The site on this Flavobacterium IS200/IS605 family transposase is a spread of β-strands and loops where aliphatic side chains lie among histidines, tyrosines and a few charges. A binder has to cover the greasy parts while accommodating their polar neighbours.

Target sequence: MSRRDCIKWQIHIHFVFAVKYRKAIIHKNWRDELFKYISGIIKNNNHKLLAINGVSDYVPILIGIRPVQSISELMKTVKQNSSKWINENKYINSHFEWQEGDMEHFYIVNLN

Starting nanobody: EVQLVESGGGLVQAGGSLRLSCVASGITVSSNLLAWYRQPPGNERDWVATIVRDFLMYADSVKGRFTVSRDNAKNTLYLQMNSLEPEDTATYYCWDAQNKIWGQGTLVTVSS

A model of the two together, with the target as the first chain:
């Protein structure tokens, strides 16, 4: 068994992202496109998306991460690129932002 | 003190059903991110399902067969497992993200 092929995703991150001010603006007609875009960001950073869900103001995500990237860097990348993508595609009439601080939660599970 | 106690495991025939319980103390199951994990014999602990607010997320291997629910009056998290397969044989753990606490586990054995 190849050691590279047997590397397990032993660190799980439960991300919870909320729209700034809990505005209910992630409407159903573009929500799946947002999830596909976020999935692409995670894959391009060589991590595994385990699950993503959400409603108009709240997006829980579960990621299996490789331990070589800081969680803060991954989180920044996901938030910055997804908000830029939302604004550039003009899915809403105003400026989209994710909530910072106390609405920004992640929980680490080390399975090893 | 925070405590999680799993129960409901046992021996079941393939195609059968079981309901696991995770009784919590020191936390409120309705307010926390809670998850089910399982550890097959001789293997690593693996994610099964997560509940946070009104969101449920499931591993692909259990979608459509397993259901997570809560009973707030009993402060209990449930895992309803239907159409069980031998590959579902594992020790099942509940996990509380906020306190980083695991239960002791309950063994499920599915015979062919």
């Amino acid at each position: 068994m190849s050691r590279r092929d047997c590397i397990k995703w032993q660190i799980h991150i439960h991300f919870v992202f909320a729209v700034k001010y809990r505005k209910a603006i992630i409407h159903k007609n573009w929500r799946d496109e947002l999830f596909k875009y976020i999935s692409g960001i995670i894959k391009n950073n060589n991590h595994k998306l385990l699950a993503i869900n959400g409603v108009s103001d709240y997006v829980p995500i579960l990621i299996g991460i490789r331990p070589v990237q800081s969680i803060s860097e991954l989180m920044k990348t996901v938030k910055q690129n997804s908000s830029k993508w939302i604004n550039e595609n003009k899915y809403i009439n105003s400026h989209f932002e994710w909530q910072e601080g106390d609405m920004e939660h992640f929980y680490i599970v080390n399975l090893n | 003190e925070v405590q999680l106690v799993e129960s409901g495991g046992g021996l079941v025939q393939a195609g059968g059903s079981l309901r696991l319980s995770c009784v919590a103390s020191g936390i409120t199951v309705s307010s926390n991110l809670l998850a089910w994990y399982r550890q097959p014999p001789g293997n690593e602990r693996d994610w099964v399902a997560t509940i946070v607010r009104d969101f449920l997320m499931y591993a692909d291997s259990v979608k459509g067969r397993f259901t997570v629910s809560r009973d707030n009056a009993k402060n209990t998290l449930y895992l309803q497992m239907n159409s069980l397969e031998p590959e579902d044989t594992a020790t099942y753990y509940c996990w509380d993200a906020q306190n980083k606490i695991w239960g002791q586990g309950t063994l499920v054995t599915v015979s062919s």

Numbering is sequential along each chain, rather than following an antibody scheme. All structures and outcomes here were computed, not measured in experiments. Each mutant was built on and compared with the baseline, the best design up to that point.

## Mutant 1: Phe55→Leu

The binder's Phe55, in CDR2, lay against target Gly54, Val55, Tyr58 and Pro60. Leucine was predicted to boost binding greatly and became part of the baseline. It kept those contacts and added target Asn53, while binder Asp54 gained a backbone hydrogen bond to target Tyr58. The smaller, branched side chain probably fitted this patch better than a flat ring.

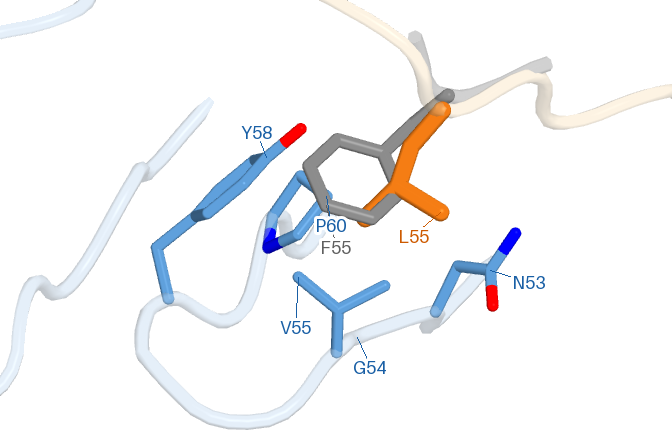
Phe55→Leu beside target Asn53, Gly54, Val55, Tyr58 and Pro60, with the old side chain gray, the new one orange and the target blue. Throughout, dashed lines are the polar contacts of just the one model drawn; the description keeps to bonds found in a majority of the models.

## Mutant 2: Arg53→Leu, Leu55→Gly, Trp95→Tyr

Binder Arg53 formed a salt bridge with target Asp57 and rested on Tyr58, near the like-charged Arg22. Leu55 filled its patch, and CDR3's Trp95 touched target His14. The mutant ranked far worse. The salt bridge vanished, glycine only grazed target Pro60, and tyrosine met target Val109 instead of His14. Any of these losses could have contributed.

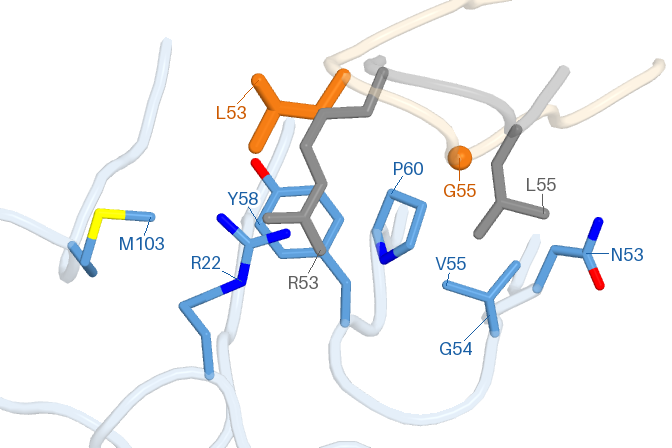
Leu55→Gly and Arg53→Leu with target Arg22, Asn53, Tyr58 and Pro60.

## Mutant 3: Val52→Thr

The binder's Val52 touched target Pro60 and hydrogen-bonded to Tyr58 through the backbone. Predicted binding was essentially unchanged, so valine stayed. Threonine, similar in shape, still engaged both residues.

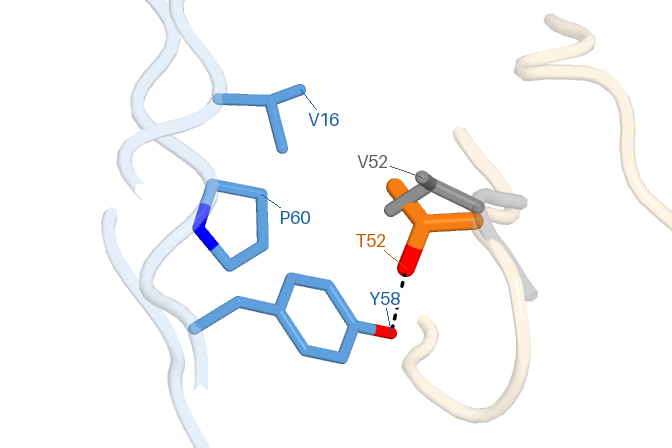
Val52→Thr with target Val16, Tyr58 and Pro60.

## Mutant 4: Thr50→Ile, Leu55→His, Gln98→Leu

On the binder, Thr50 leaned on target His14, Leu55 sat by target Tyr58 and Pro60, and Gln98 had no stable partner. Together the swaps were predicted to diminish binding sharply. No reliable pose emerged, leaving no contacts to explain why.

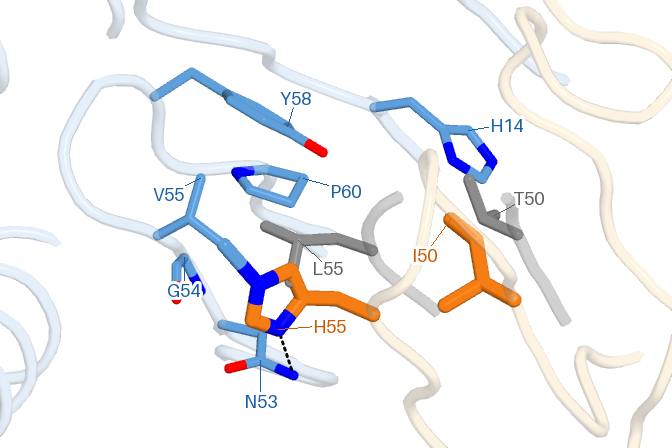
Leu55→His and Thr50→Ile with target His14, Tyr58 and Pro60.

## Mutant 5: Leu55→Ile, Leu56→Gly, Met57→Trp

Next to binder Leu55, Leu56 made a backbone hydrogen bond to target Asn53, and Met57 covered target Ala51, Ile52, Asn53 and Pro60. This combination ranked much worse. The bond survived, but isoleucine lost target Gly54 and tryptophan lost target Ile52. The altered shapes, or glycine's flexibility, may have unsettled the loop.

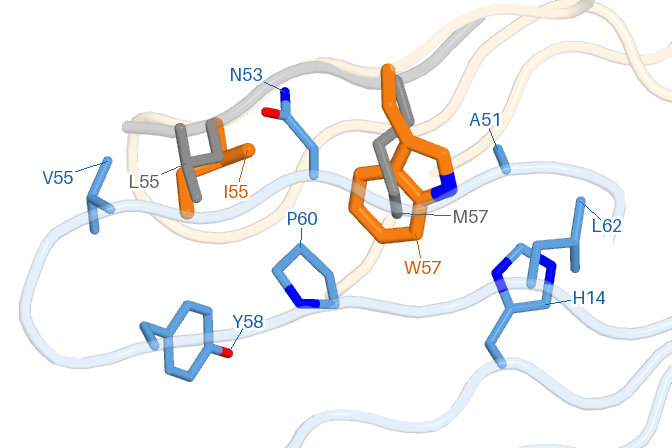
Met57→Trp and Leu55→Ile with target Ala51, Asn53, Tyr58 and Pro60.

## Mutant 6: Leu55→Ser

Binder Leu55 spanned target Asn53 to Val55, plus Tyr58 and Pro60. Serine diminished predicted binding. It reached only Pro60 and was probably too short to cover the patch.

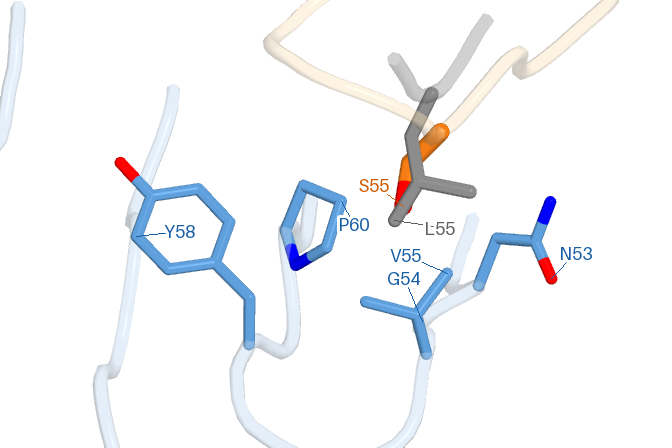
Leu55→Ser with target Asn53, Gly54, Val55, Tyr58 and Pro60.

## Mutant 7: Ala35→Ile, Met57→Val, Trp95→Phe

The binder's Ala35 brushed target His14, Trp95 rested on it, and Met57 lay across target Ala51 to Asn53 and Pro60. The ranking fell steeply. Isoleucine now pressed on His14, but binder Leu33, Tyr37 and position 95 lost their hold on it, suggesting crowding. Valine also fell short of target Ala51 and Ile52.

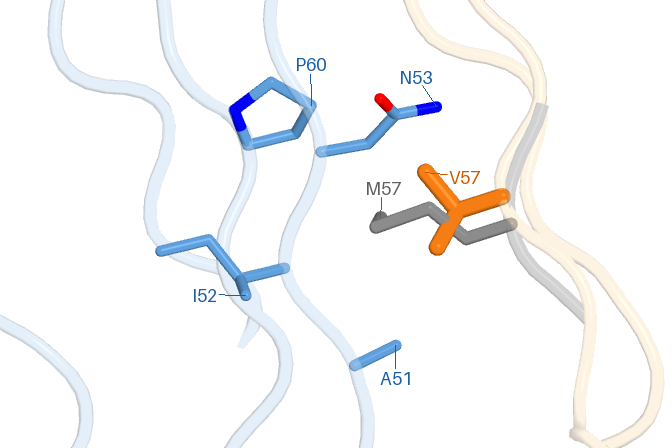
Met57→Val with target Ala51, Ile52, Asn53 and Pro60.

## Mutant 8: Leu55→Asp

Binder Leu55 offered only hydrocarbon to the patch around target Val55 and Pro60. Aspartate ranked worse. It hydrogen-bonded to target Asn53 and the Gly54 backbone but lost Val55. Those bonds probably did not repay the cost of stripping water from a charge.

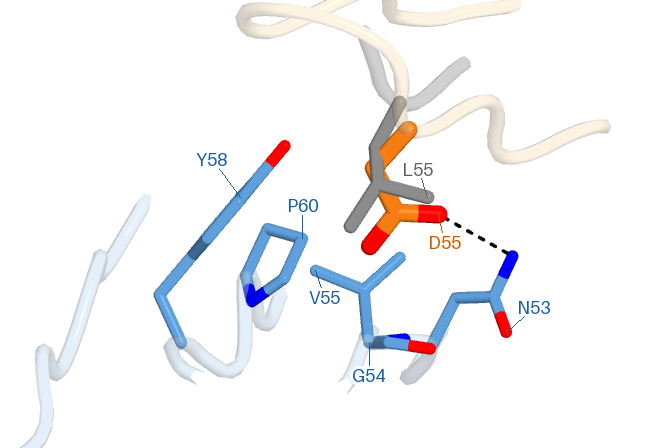
Leu55→Asp with target Asn53, Gly54, Val55, Tyr58 and Pro60.

## Mutant 9: Leu33→Ala, Val52→Ile, Leu55→Trp

Binder Leu33, in CDR1, touched target His14, while Val52 and Leu55 shared target Tyr58 and Pro60. Predicted binding dropped heavily. Alanine met target Tyr107 instead, and both enlarged side chains reached target Val16. Binder positions 55 and 57 lost target Asn53, hinting that extra bulk displaced CDR2.

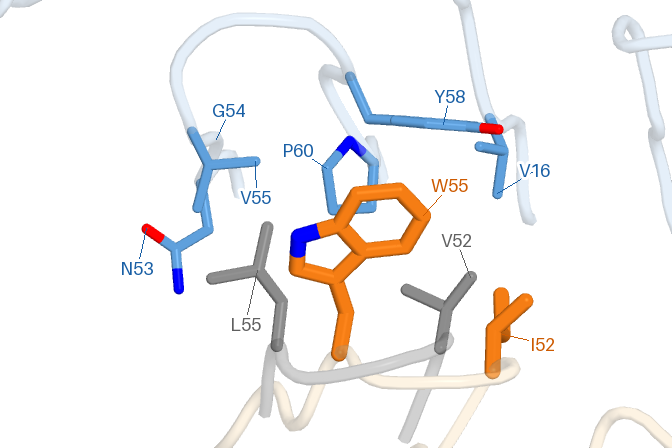
Leu55→Trp and Val52→Ile with target Val16, Asn53, Tyr58 and Pro60.

## Mutant 10: Gln98→Asn

The baseline's Gln98, in CDR3, made no lasting target contact. The mutant ranked about level and was not kept. Asparagine touched target Tyr107, and binder Asp46 gained a salt bridge with target Lys8, but neither brought an evident benefit.

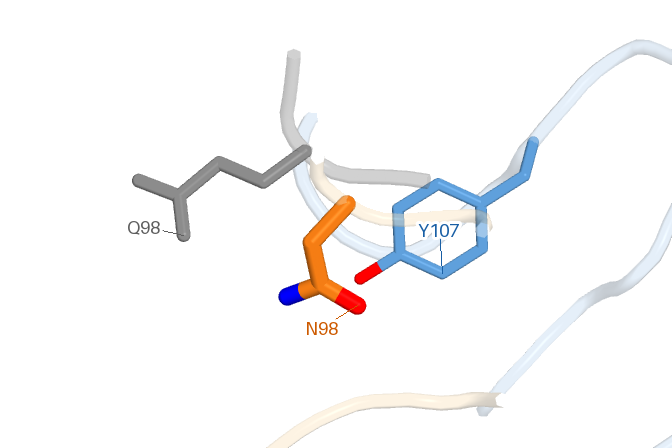
Gln98→Asn with target Tyr107.

## Mutant 11: Leu55→Asn

Binder Leu55 covered its five target neighbours without hydrogen-bonding to them. Asparagine was predicted to diminish binding. It bonded to target Asn53, Tyr58 and the Gly54 backbone yet, like aspartate, lost Val55. Even without a charge, polar bonds seemed a poor substitute for leucine's fit.

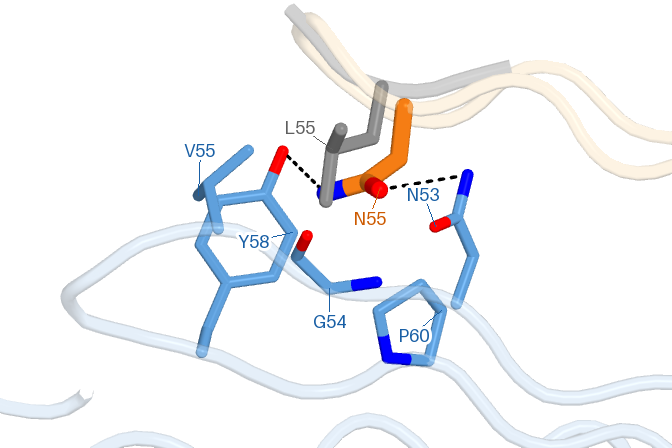
Leu55→Asn with target Asn53, Gly54, Val55, Tyr58 and Pro60.

## Mutant 12: Asp54→Gly, Met57→Lys, Asp96→Leu

Binder Asp54 had a backbone bond to target Tyr58, Met57 lay over target Ala51 and Pro60, and Asp96 lacked a steady contact. The trio ranked far worse and could not be placed confidently. Lysine's charge on a largely nonpolar patch was one possible cause.

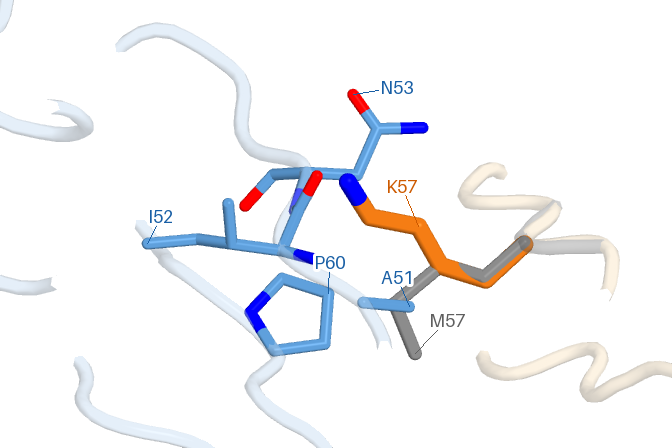
Met57→Lys, overlaid on the baseline's pose, with target Ala51, Ile52, Asn53 and Pro60.

## Mutant 13: Arg53→Ile, Asp54→Val, Trp95→Arg

Binder Arg53 paired with target Asp57, Asp54 bonded to target Tyr58, and Trp95 met target His14. A large fall in predicted binding followed. With no dependable pose, removing the salt bridge and replacing an aromatic ring with a charge remained only suspects.

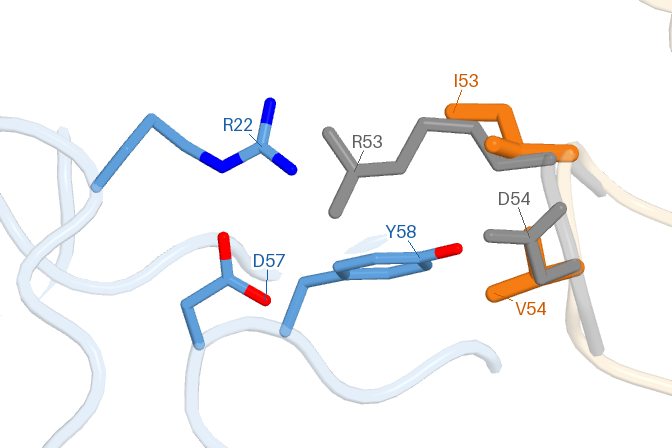
Arg53→Ile and Asp54→Val with target Arg22, Asp57 and Tyr58.

## Mutant 14: Leu56→Pro, Met57→Leu, Lys100→Gln

Binder Leu56 held target Asn53 through the backbone, Met57 covered target Ala51 to Asn53 and Pro60, and Lys100 had no consistent partner. The mutant ranked better, and all three swaps entered the baseline. Proline and leucine preserved their predecessors' contacts, while glutamine skimmed target Tyr107 and Ile108. Binder Val52 gained target Val16, though Asp54 lost its bond to target Tyr58. A stiffer CDR2 may have helped, but no swap was tested alone.

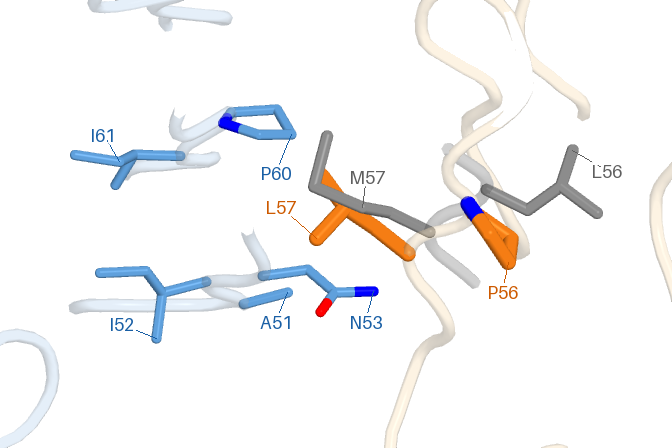
Met57→Leu and Leu56→Pro with target Ala51, Ile52, Asn53, Pro60 and Ile61.

## Mutant 15: Leu57→Arg

The binder's Leu57 nestled against target Ala51, Ile52, Asn53 and Pro60. Arginine alone was predicted to diminish binding greatly. No credible pose remained, probably because a long, charged side chain suited this mostly nonpolar surface badly.

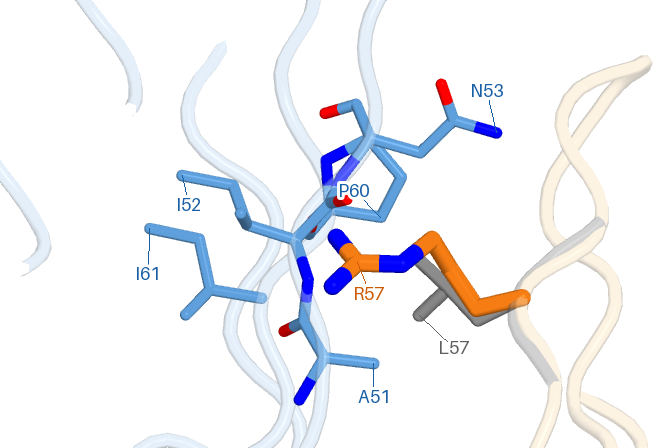
Leu57→Arg, overlaid on the baseline's pose, with target Ala51, Ile52, Asn53, Pro60 and Ile61.

## Mutant 16: Leu33→Ser, Thr50→Ile, Leu55→Arg

Binder Leu33 touched target His14 and Tyr107, Thr50 also met His14, and Leu55 occupied its usual patch. This mutant ranked far below the baseline. Its placement was uncertain, though trading two interface leucines for polar residues plausibly hurt.

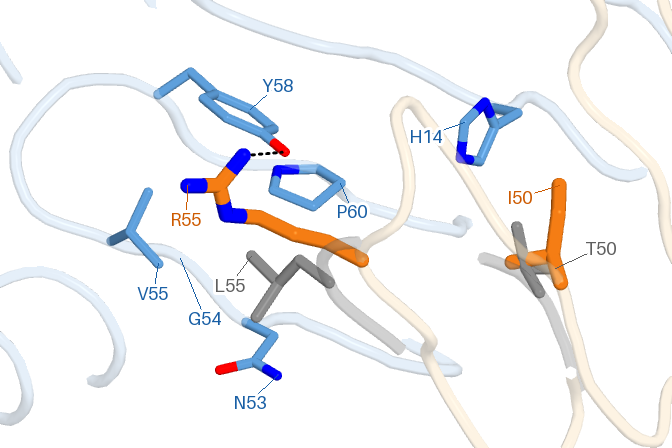
Leu55→Arg and Thr50→Ile with target His14, Val55, Tyr58 and Pro60.

## Mutant 17: Arg53→Lys, Leu55→Met, Leu57→Ile

Binder Arg53 bridged to target Asp57, while Leu55 and Leu57 shared target Asn53 and Pro60. These conservative swaps ranked worse. Methionine kept leucine's contacts, but lysine lost the salt bridge while staying near target Arg22, and isoleucine lost target Ile52 and Pro60. Those losses probably outweighed a new salt bridge between binder Glu44 and target Lys8.

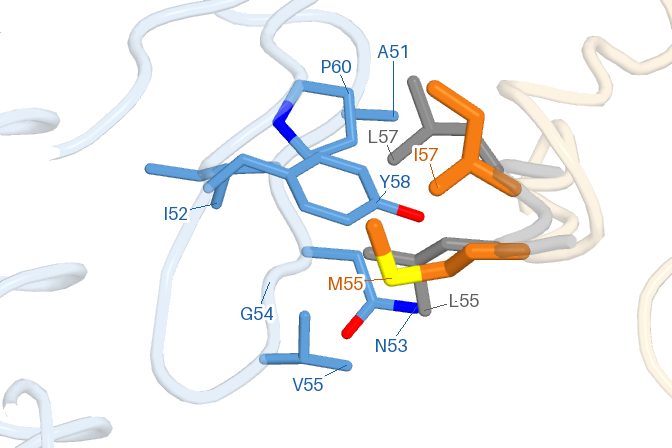
Leu55→Met and Leu57→Ile with target Ala51, Ile52, Asn53, Tyr58 and Pro60.

## What the predictions favored

The best design was mutant 14, carrying Phe55→Leu, Leu56→Pro, Met57→Leu and Lys100→Gln. It ranked far better than the start, with a moderately confident predicted interface.

Final sequence: EVQLVESGGGLVQAGGSLRLSCVASGITVSSNLLAWYRQPPGNERDWVATIVRDLPLYADSVKGRFTVSRDNAKNTLYLQMNSLEPEDTATYYCWDAQNQIWGQGTLVTVSS

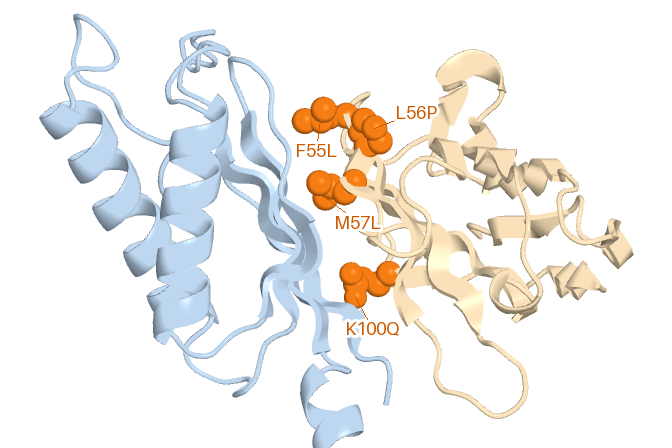
The final complex, with the target pale blue, the binder pale orange and side chains that differ from the start as orange spheres.

The predictions favored medium-sized aliphatic side chains in CDR2 on either side of target Pro60. Leucine at binder position 55 beat phenylalanine, serine, aspartate and asparagine. Position 57 did best with leucine or methionine, which reached target Ala51 and Ile52 as well as Pro60. Between them, proline preserved the backbone bond to target Asn53. Position 52 accepted valine or threonine, and changing Gln98 to asparagine made little difference.

Binder Arg53 supplied the salt bridge to target Asp57, and Leu33, Thr50 and Trp95 surrounded target His14. Every mutant altering these ranked worse, though always with other swaps present. The untested framework residues Tyr37, Trp47 and Trp102 together covered target His12, Leu62, Val109 and Leu111.

The predictions argued against small, polar or aromatic residues at binder position 55 and a positive charge at 57. At position 55, extra hydrogen bonds did not make up for losing leucine's close nonpolar fit.